Side-chain substitutions in an antibody Fv directed at the microcephalin BRCT domain

Target, the BRCT domain of human microcephalin: YRGTLFADQPAMFVSPASSPPVAKLCELVHLCGGRVSQVPRQASIVIGPYSGKKKATVKYLSEKWVLDSITQHKVCAPENYLL

Starting Fv, numbered sequentially along each chain: VH: QVQLVQSGAEVKKPGSSVKVSCKASGGSFSDSTISWVRQAPGQGLEYLGYILIFVDYTRYNQKFKGRVTITADKSTSTAYMELSSLRSEDTAVYYCARLPVIIIGGHPEEYWGQGTMVTVSS VL: DVVMTQSPLSLPVTLGQPASISCRSSQSLLESNGYNSLYWFQQRPGQSPRRLIYKASNRDSGVPDRFSGSGSGTDFTLKISRVEAEDVGVYYCMQGLYYPTTFGQGTKLEIK

Here is the predicted structure of the unmutated complex.
Amino acid sequence: YRGTLFADQPAMFVSPASSPPVAKLCELVHLCGGRVSQVPRQASIVIGPYSGKKKATVKYLSEKWVLDSITQHKVCAPENYLL
Amino acid sequence: QVQLVQSGAEVKKPGSSVKVSCKASGGSFSDSTISWVRQAPGQGLEYLGYILIFVDYTRYNQKFKGRVTITADKSTSTAYMELSSLRSEDTAVYYCARLPVIIIGGHPEEYWGQGTMVTVSS
Amino acid sequence: DVVMTQSPLSLPVTLGQPASISCRSSQSLLESNGYNSLYWFQQRPGQSPRRLIYKASNRDSGVPDRFSGSGSGTDFTLKISRVEAEDVGVYYCMQGLYYPTTFGQGTKLEIK
Repeated sequence: YRGTLFADQPAMFVSPASSPPVAKLCELVHLCGGRVSQVPRQASIVIGPYSGKKKATVKYLSEKWVLDSITQHKVCAPENYLL
Repeated sequence: QVQLVQSGAEVKKPGSSVKVSCKASGGSFSDSTISWVRQAPGQGLEYLGYILIFVDYTRYNQKFKGRVTITADKSTSTAYMELSSLRSEDTAVYYCARLPVIIIGGHPEEYWGQGTMVTVSS
Repeated sequence: DVVMTQSPLSLPVTLGQPASISCRSSQSLLESNGYNSLYWFQQRPGQSPRRLIYKASNRDSGVPDRFSGSGSGTDFTLKISRVEAEDVGVYYCMQGLYYPTTFGQGTKLEIK
């Protein structure tokens, strides 16, 4: 844990098909204070391509939500990144 | 500590390209965003775009219509900005600026290069 | 693009007197988290810009206490409580909420 940008965000699941690669994107989330779930059913946010059944209570966001939030030093509005 | 050194001034003809370098020393280069900003003579500041070096993620100001390309070379700790199809209105000082990706306590300082004058004239 | 309008554009000040610079944004810069995405930069003659204030009111490291920022939404102010000779330069506001990032036209501070 290194930063606080995502500290108040719920757990995130990062798609294995993400671009940039899942390992690097998860490292960025961790470095910026976020939590990564190992399974999508335990996450309130899913990042990147997702082929499973979508839940109404979960946000399905582009990888750009993470990347733009990091580069702008703010948690960007998720509504602009819905997949 | 952190220092950004830019390449020297350039004189270019309309229609050509320019590639400005920004070499970083101190701190972790890969854990940075490098932004590019320009300033026409006697004018204000105008944003071009940035690169998040860790994952080579770039974002550009659409005003430039794909004329801007921003890259980074991790092995030399150098970022580059290339502007193509130059016009006389592209005459400006071009700055790079570095911001760390990770904020641990306090607020990280933003560091600027010394600027590179690019003159576009016939 | 979000238009940032500064006033005044030229600001002659007597040493030791206060200075005030206004910045107006064409759209609100207030984020849902309560912060304003508004920044102030100083550019001394012949030098690169330097950030003074982030998130409307927070001084950067090493910025003297005589600089303060205030405002919310669309209207922001940078104040210098007592102008010193080293404060000569151009001051810019910048918004960071809407892409692309945009700057005000600058306020030139001079000692009269």

All structures and effects described here come from computation, and none has been measured by experiment.

(1) The VH V101E substitution, in CDR-H3, is predicted to compromise affinity severely relative to the starting Fv, which serves as the first parent. VH Val101 rests against Ile70 in a helix of the target. The glutamate variant cannot be placed reliably, so its contacts are unknown, but the cost of bringing a carboxylate against an aliphatic side chain is a likely cause. Valine is retained.

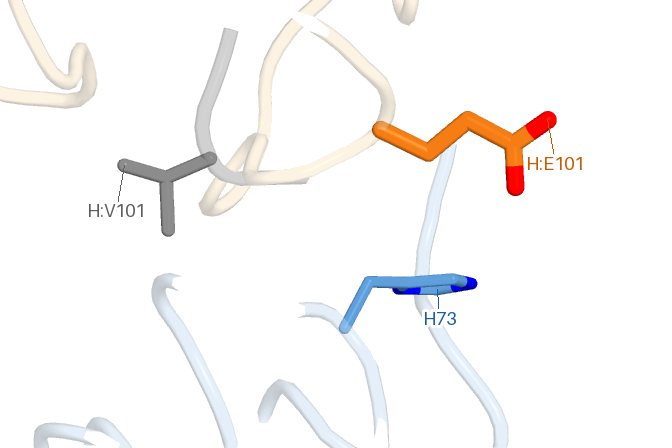
VH V101E near target His73, with the parent laid onto the variant's pose, the old side chain in gray, the new one in orange and the target residue in blue. Dashes in these pictures mark polar contacts in a single prediction; a bond that most other predictions lack is treated as absent in the text.

(2) For the VL E31D variant, predicted affinity falls relative to the parent. VL Glu31, in CDR-L1, only grazes target Lys74. Aspartate keeps the charge on a side chain one methylene shorter, and the variant has no dependable binding geometry. So marginal an original contact does little to explain the loss. Glutamate stays.

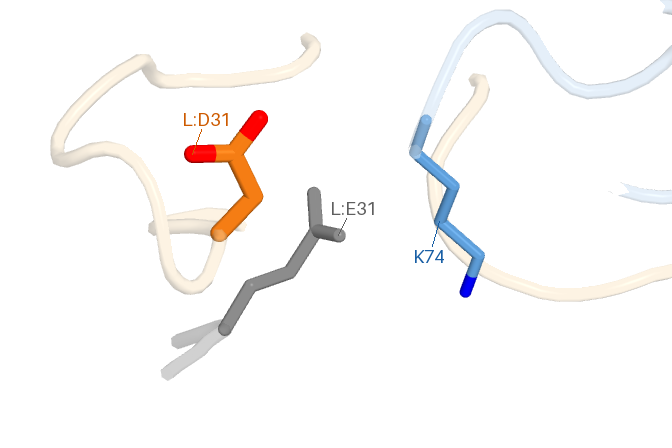
VL E31D, shown with target Lys74.

(3) The computed effect of VH I102V on binding is neutral. Both isoleucine and valine at this CDR-H3 position meet target Leu31, suggesting that the extra carbon is dispensable. Nearby, VH Ile103 gains packing and a main-chain hydrogen bond with target Gly3, while VH Val55 loses touch with target Lys24. The substitution is not carried forward.

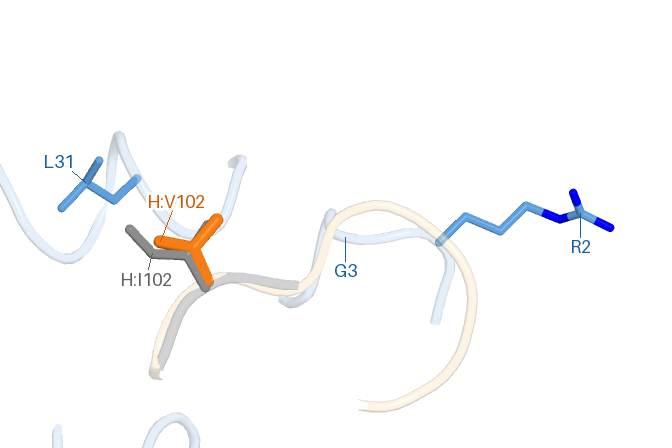
VH I102V, shown with target Arg2, Gly3 and Leu31.

(4) Binding of the VL L97E variant is predicted to be on par with that of the parent. Leucine at this CDR-L3 position hardly reaches target Lys74, whereas glutamate lies against it and forms both a salt bridge and a backbone hydrogen bond. The Fv also shifts on the target and picks up VH contacts. These additions bring no net benefit, perhaps because pairing the charges only repays the cost of desolvating them. The parent is unchanged.

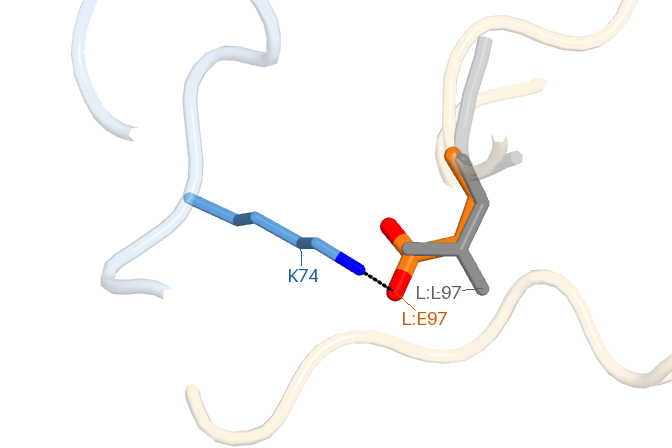
VL L97E and target Lys74, with the parent superimposed on the variant's pose.

(5) The VH F54I substitution, in CDR-H2, compromises predicted affinity. The phenylalanine ring spans Lys24, Glu27 and Leu28 on one face of a target helix. With isoleucine, the arrangement of the complex is uncertain. A smaller, β-branched side chain probably cannot cover the same surface as a flat ring, despite being hydrophobic. Phenylalanine is kept.

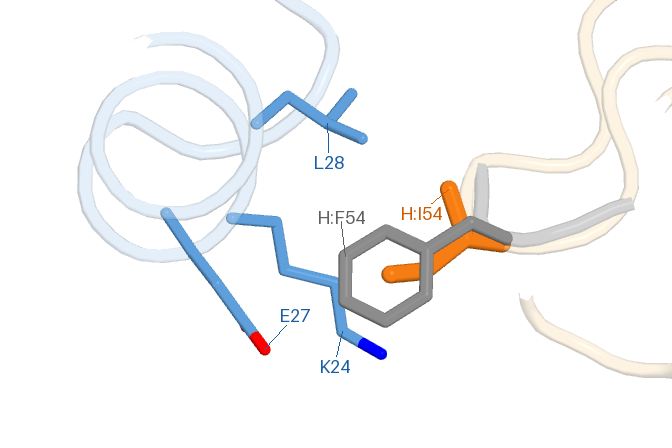
VH F54I, shown with target Lys24, Glu27 and Leu28.

(6) For the VH G105L variant, modelled affinity drops below that of the parent. The CDR-H3 glycine has no persistent contact with the target, and leucine adds one with target Leu31. Although a few other contacts form, packing is lost between VH Phe54 and target Glu27, VH Val55 and target Lys24, and VH Ile103 and target His73. The added bulk, or the reduced backbone freedom, may disturb the fit elsewhere. Glycine remains.

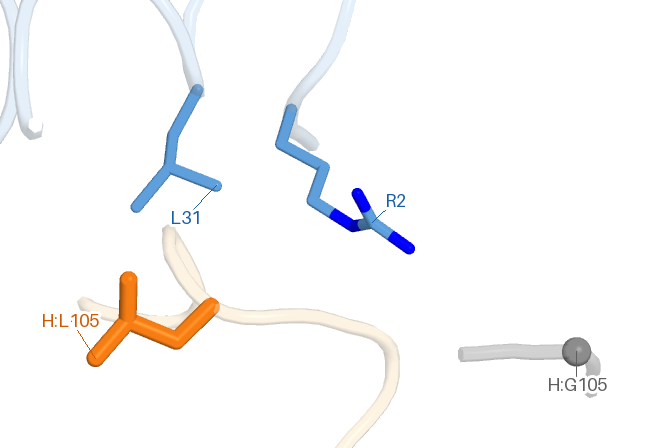
VH G105L with target Arg2 and Leu31, the parent overlaid on the variant's pose.

(7) The predicted effect of VH L52T on binding is a large reduction. VH Leu52, in CDR-H2, sits against Thr71 in a target helix. Threonine is shorter and more polar, and the variant yields no trustworthy model of the complex. A reasonable inference is that this site needs the reach and nonpolar surface of leucine, which is retained.

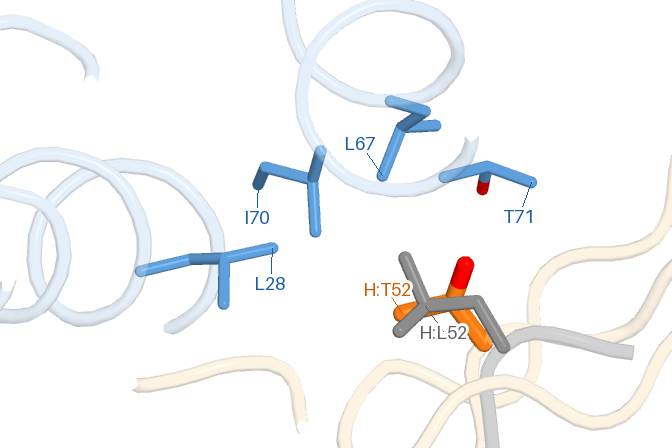
VH L52T, shown with target Leu28, Leu67, Ile70 and Thr71.

(8) The VH I103Y variant is expected to bind about as well as the parent. Tyrosine preserves the packing of this CDR-H3 residue against target His73 and adds a hydrogen bond to it. VH Gly106 and VH His107 also form hydrogen bonds to that histidine, and VH Asp31 pairs with target Arg2. These polar interactions with target loops may simply replace comparable ones with water. Tyrosine is not adopted.

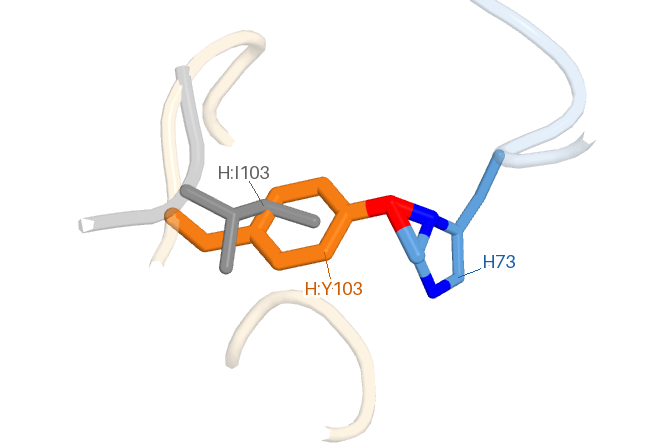
VH I103Y, shown with target His73.

(9) The VH Y50L substitution, in CDR-H2, greatly boosts predicted affinity. Tyrosine both touches target Thr71 and forms a hydrogen bond to it, while leucine keeps only the packing. VH Arg59 now supplies a hydrogen bond to that threonine and settles against target Asp68, and VH Leu52 reaches target Ile70. Removing the bulky ring appears to let the neighboring side chains fit the helix more closely. This variant becomes the parent.

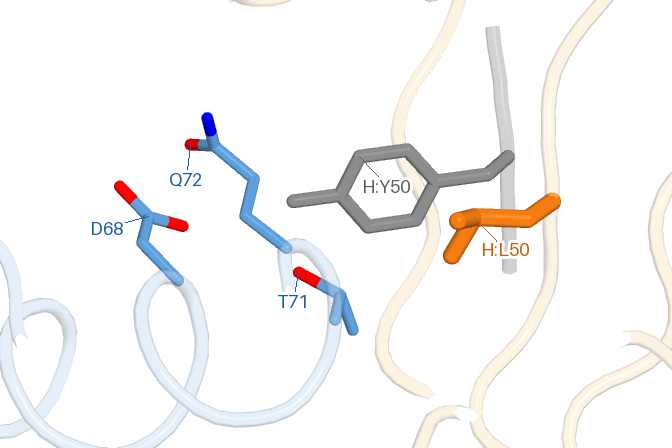
VH Y50L, shown with target Asp68, Thr71 and Gln72.

(10) For the VH R59K variant, computed affinity falls relative to the new parent. The CDR-H2 arginine forms a salt bridge with target Asp68 and hydrogen bonds to target Thr71 and Gln72, with packing alongside. Lysine keeps only the salt bridge, and two hydrogen bonds from VL to the target also disappear. Charge alone seems insufficient here, since the broad guanidinium group can engage several partners that the amine does not. Arginine stays.

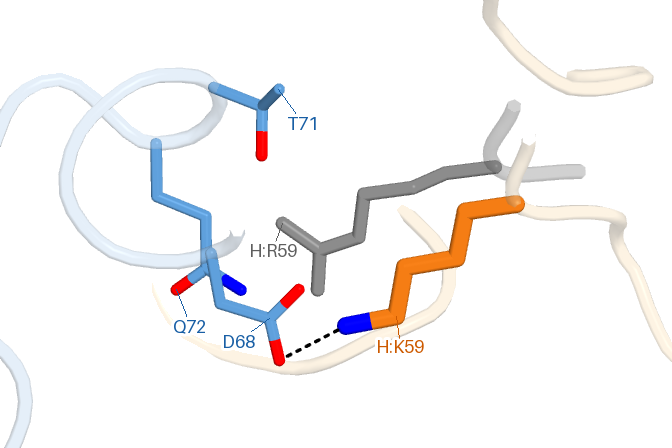
VH R59K, shown with target Asp68, Thr71 and Gln72.

(11) The effect of VL E31D, judged against the parent carrying VH Y50L, is predicted to be neutral. The glancing contact with target Lys74 fades and VL Lys55 loses its hydrogen bond to the backbone of target His73, while VH gains packing elsewhere. The same substitution is unfavorable in variant 2, so its cost appears to depend on the rest of the interface. Glutamate is again kept.

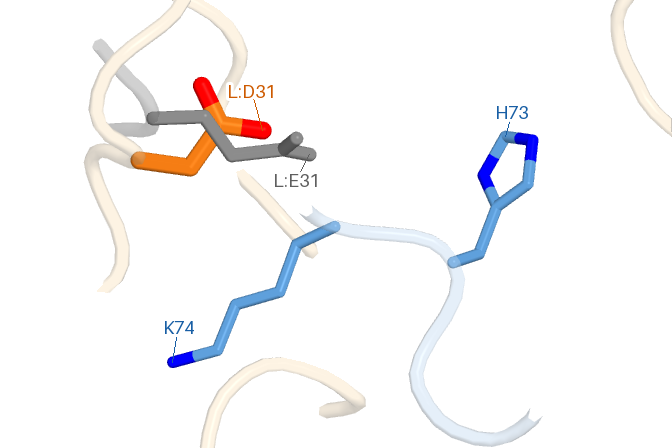
VL E31D, shown with target His73 and Lys74.

(12) Binding of the VL L97Q variant is predicted to be stronger than that of the parent. In this background, VL Leu97 already lies against target Lys74 and makes backbone hydrogen bonds to target Gln72 and Lys74. Glutamine preserves all of these and adds a side-chain hydrogen bond to the lysine, while VH Val101 regains contact with target Ile70. A neutral amide may engage lysine at a lower desolvation cost than the glutamate of variant 4, although the two have different parents. The substitution is carried forward with VH Y50L.

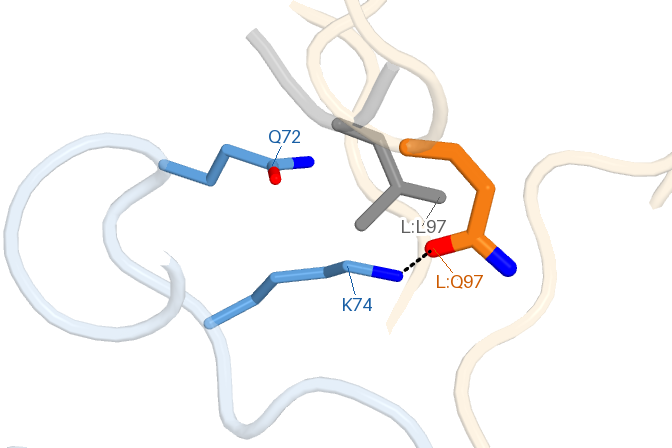
VL L97Q, shown with target Gln72 and Lys74.

(13) The VH I103N substitution leaves predicted affinity essentially intact. Isoleucine now only skims target Gly3, Thr4, Leu5, Leu31 and His73. Asparagine lies against target Gly3 and Thr4 and forms a hydrogen bond to the glycine backbone. As with tyrosine at this position, an added polar contact brings no clear advantage, and the parent stands.

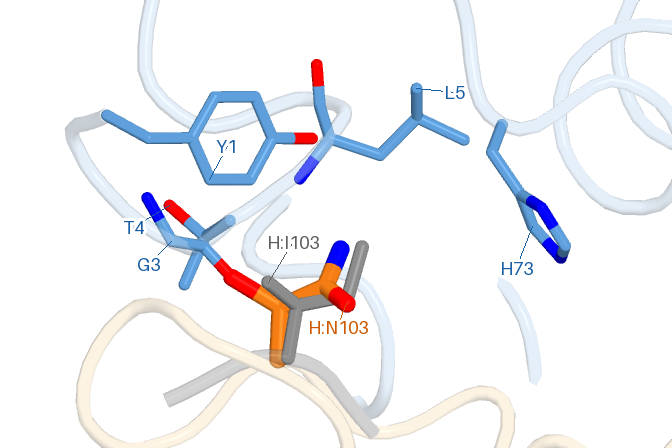
VH I103N, shown with target Tyr1, Gly3, Thr4, Leu5 and His73.

(14) For the VH H107I variant, modelled affinity stays level. The CDR-H3 histidine leans on target His73, whereas isoleucine meets target Tyr1. Elsewhere the loop gains contacts with target Arg2, Gly3 and Cys32, but VH Val101 parts from target Ile70. One set of interactions seems to be traded for another of similar worth, and histidine is retained.

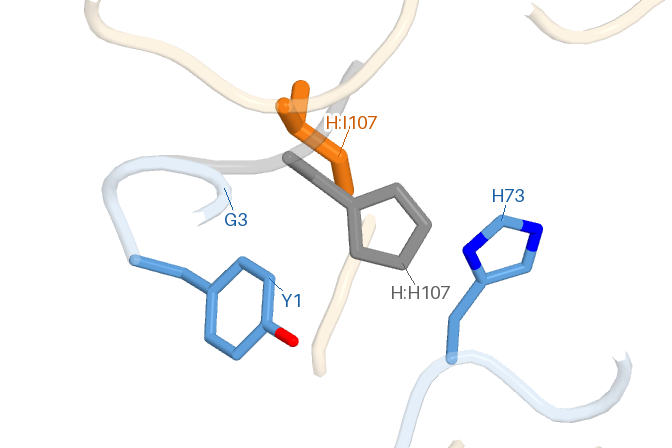
VH H107I, shown with target Tyr1, Gly3 and His73.

(15) The predicted effect of VH I103A on binding is a slight improvement. Of the several faint contacts made by isoleucine, alanine keeps only the one with target Gly3, and VH Arg59 gains packing against target Thr71. Since isoleucine, tyrosine and asparagine perform alike, a larger side chain apparently contributes little here, and trimming it may ease the fit a little. Alanine joins the parent.

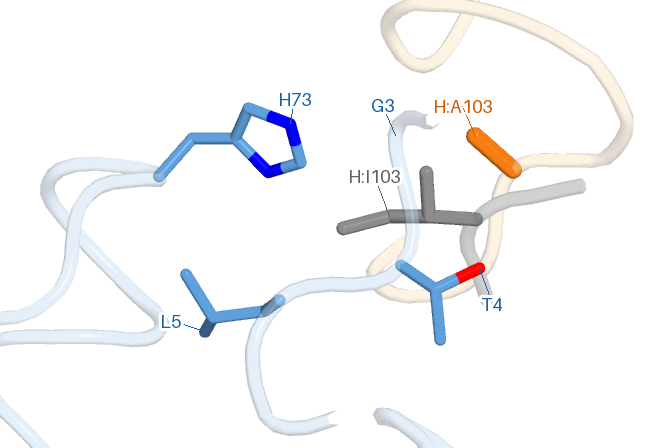
VH I103A, shown with target Gly3, Thr4, Leu5 and His73.

(16) The VH P108T variant is computed to bind on par with the parent. The CDR-H3 proline touches target His73, while threonine finds no lasting partner. Other contacts change in both directions: VH Leu52 reaches target Leu28, for example, and VH Val101 leaves target Ile70. The proline contact appears to be minor or readily offset. Threonine is not taken up.

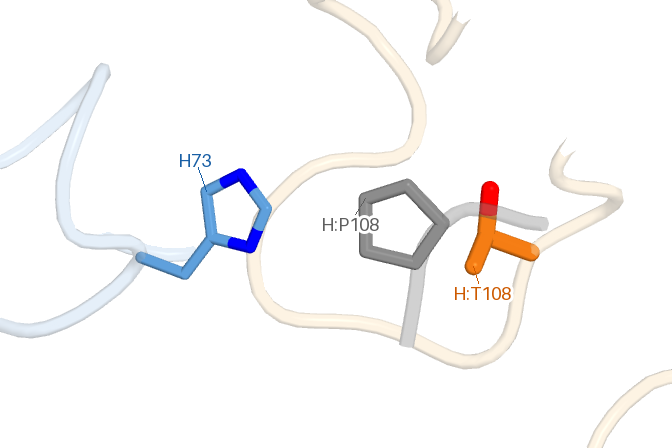
VH P108T, shown with target His73.

(17) The VH L99H substitution is predicted to spare affinity. Neither residue at this CDR-H3 position makes sustained contact with the target, which probably explains the tolerance. Indirect changes include a new hydrogen bond between VH His107 and target His73 and the loss of VL packing around target Lys74. Leucine stays.

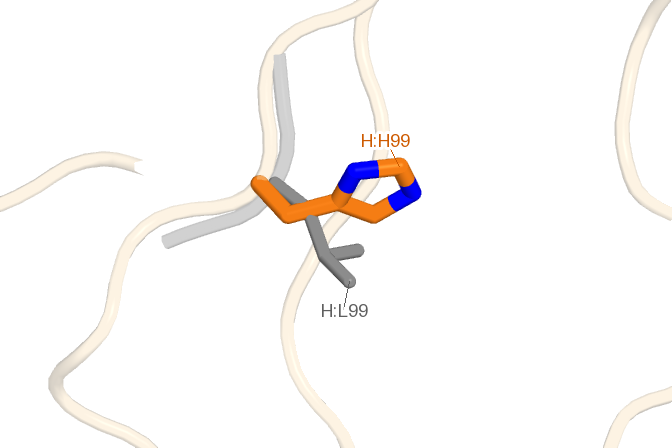
VH L99H, with no target residue near enough to be drawn.

(18) For the VH H107S variant, expected affinity holds level with the parent. Histidine here contacts both Tyr1 and His73 of the target, whereas the small serine only brushes the tyrosine. VH Leu99 moves into contact with target His73 and may compensate. Together with variant 14, this suggests that the imidazole is not essential. The parent is kept.

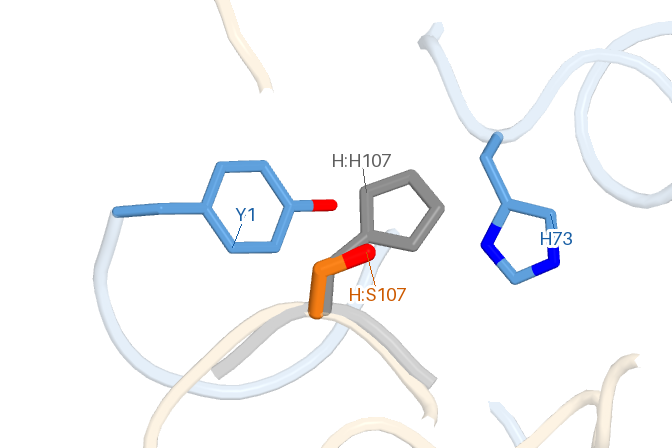
VH H107S, shown with target Tyr1 and His73.

The best design of the series is variant 15, which carries VH Y50L/I103A and VL L97Q. Its interface is modelled with confidence, and it is predicted to bind far better than the starting Fv.

Its sequence is: VH: QVQLVQSGAEVKKPGSSVKVSCKASGGSFSDSTISWVRQAPGQGLEYLGLILIFVDYTRYNQKFKGRVTITADKSTSTAYMELSSLRSEDTAVYYCARLPVIAIGGHPEEYWGQGTMVTVSS VL: DVVMTQSPLSLPVTLGQPASISCRSSQSLLESNGYNSLYWFQQRPGQSPRRLIYKASNRDSGVPDRFSGSGSGTDFTLKISRVEAEDVGVYYCMQGQYYPTTFGQGTKLEIK

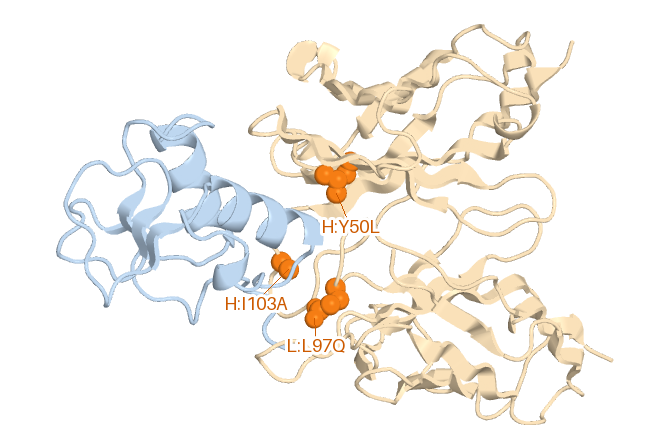
The whole final complex, with the target in pale blue, the Fv in pale orange and the side chains that differ from the start as orange spheres.

The predictions favor a binder that fits closely against the target helix running from Lys64 to Gln72. Aliphatic side chains suit target Ile70 and Thr71, with leucine at VH positions 50 and 52 and valine at VH position 101. Beside them, VH Arg59 ties together target Asp68, Thr71 and Gln72. VH Tyr57 also forms hydrogen bonds to this helix, though no variant tests it. On the helix bearing target Lys24, Glu27 and Leu28, the aromatic ring of VH Phe54 is preferred, and at target Lys74 the favored partner is glutamine at VL position 97.

The predictions disfavor a bulky tyrosine at VH position 50, a short polar residue at VH 52, isoleucine at VH 54, lysine at VH 59, a negative charge at VH 101 and leucine in place of VH Gly105. Shortening VL Glu31 is neutral at best. VH positions 99, 102, 103, 107 and 108 tolerate the substitutions tried, with a slight preference for alanine at 103. Extra hydrogen bonds from CDR-H3 to the target's N-terminal loop or His73 bring little predicted benefit, so the fit against the helices deserves attention first.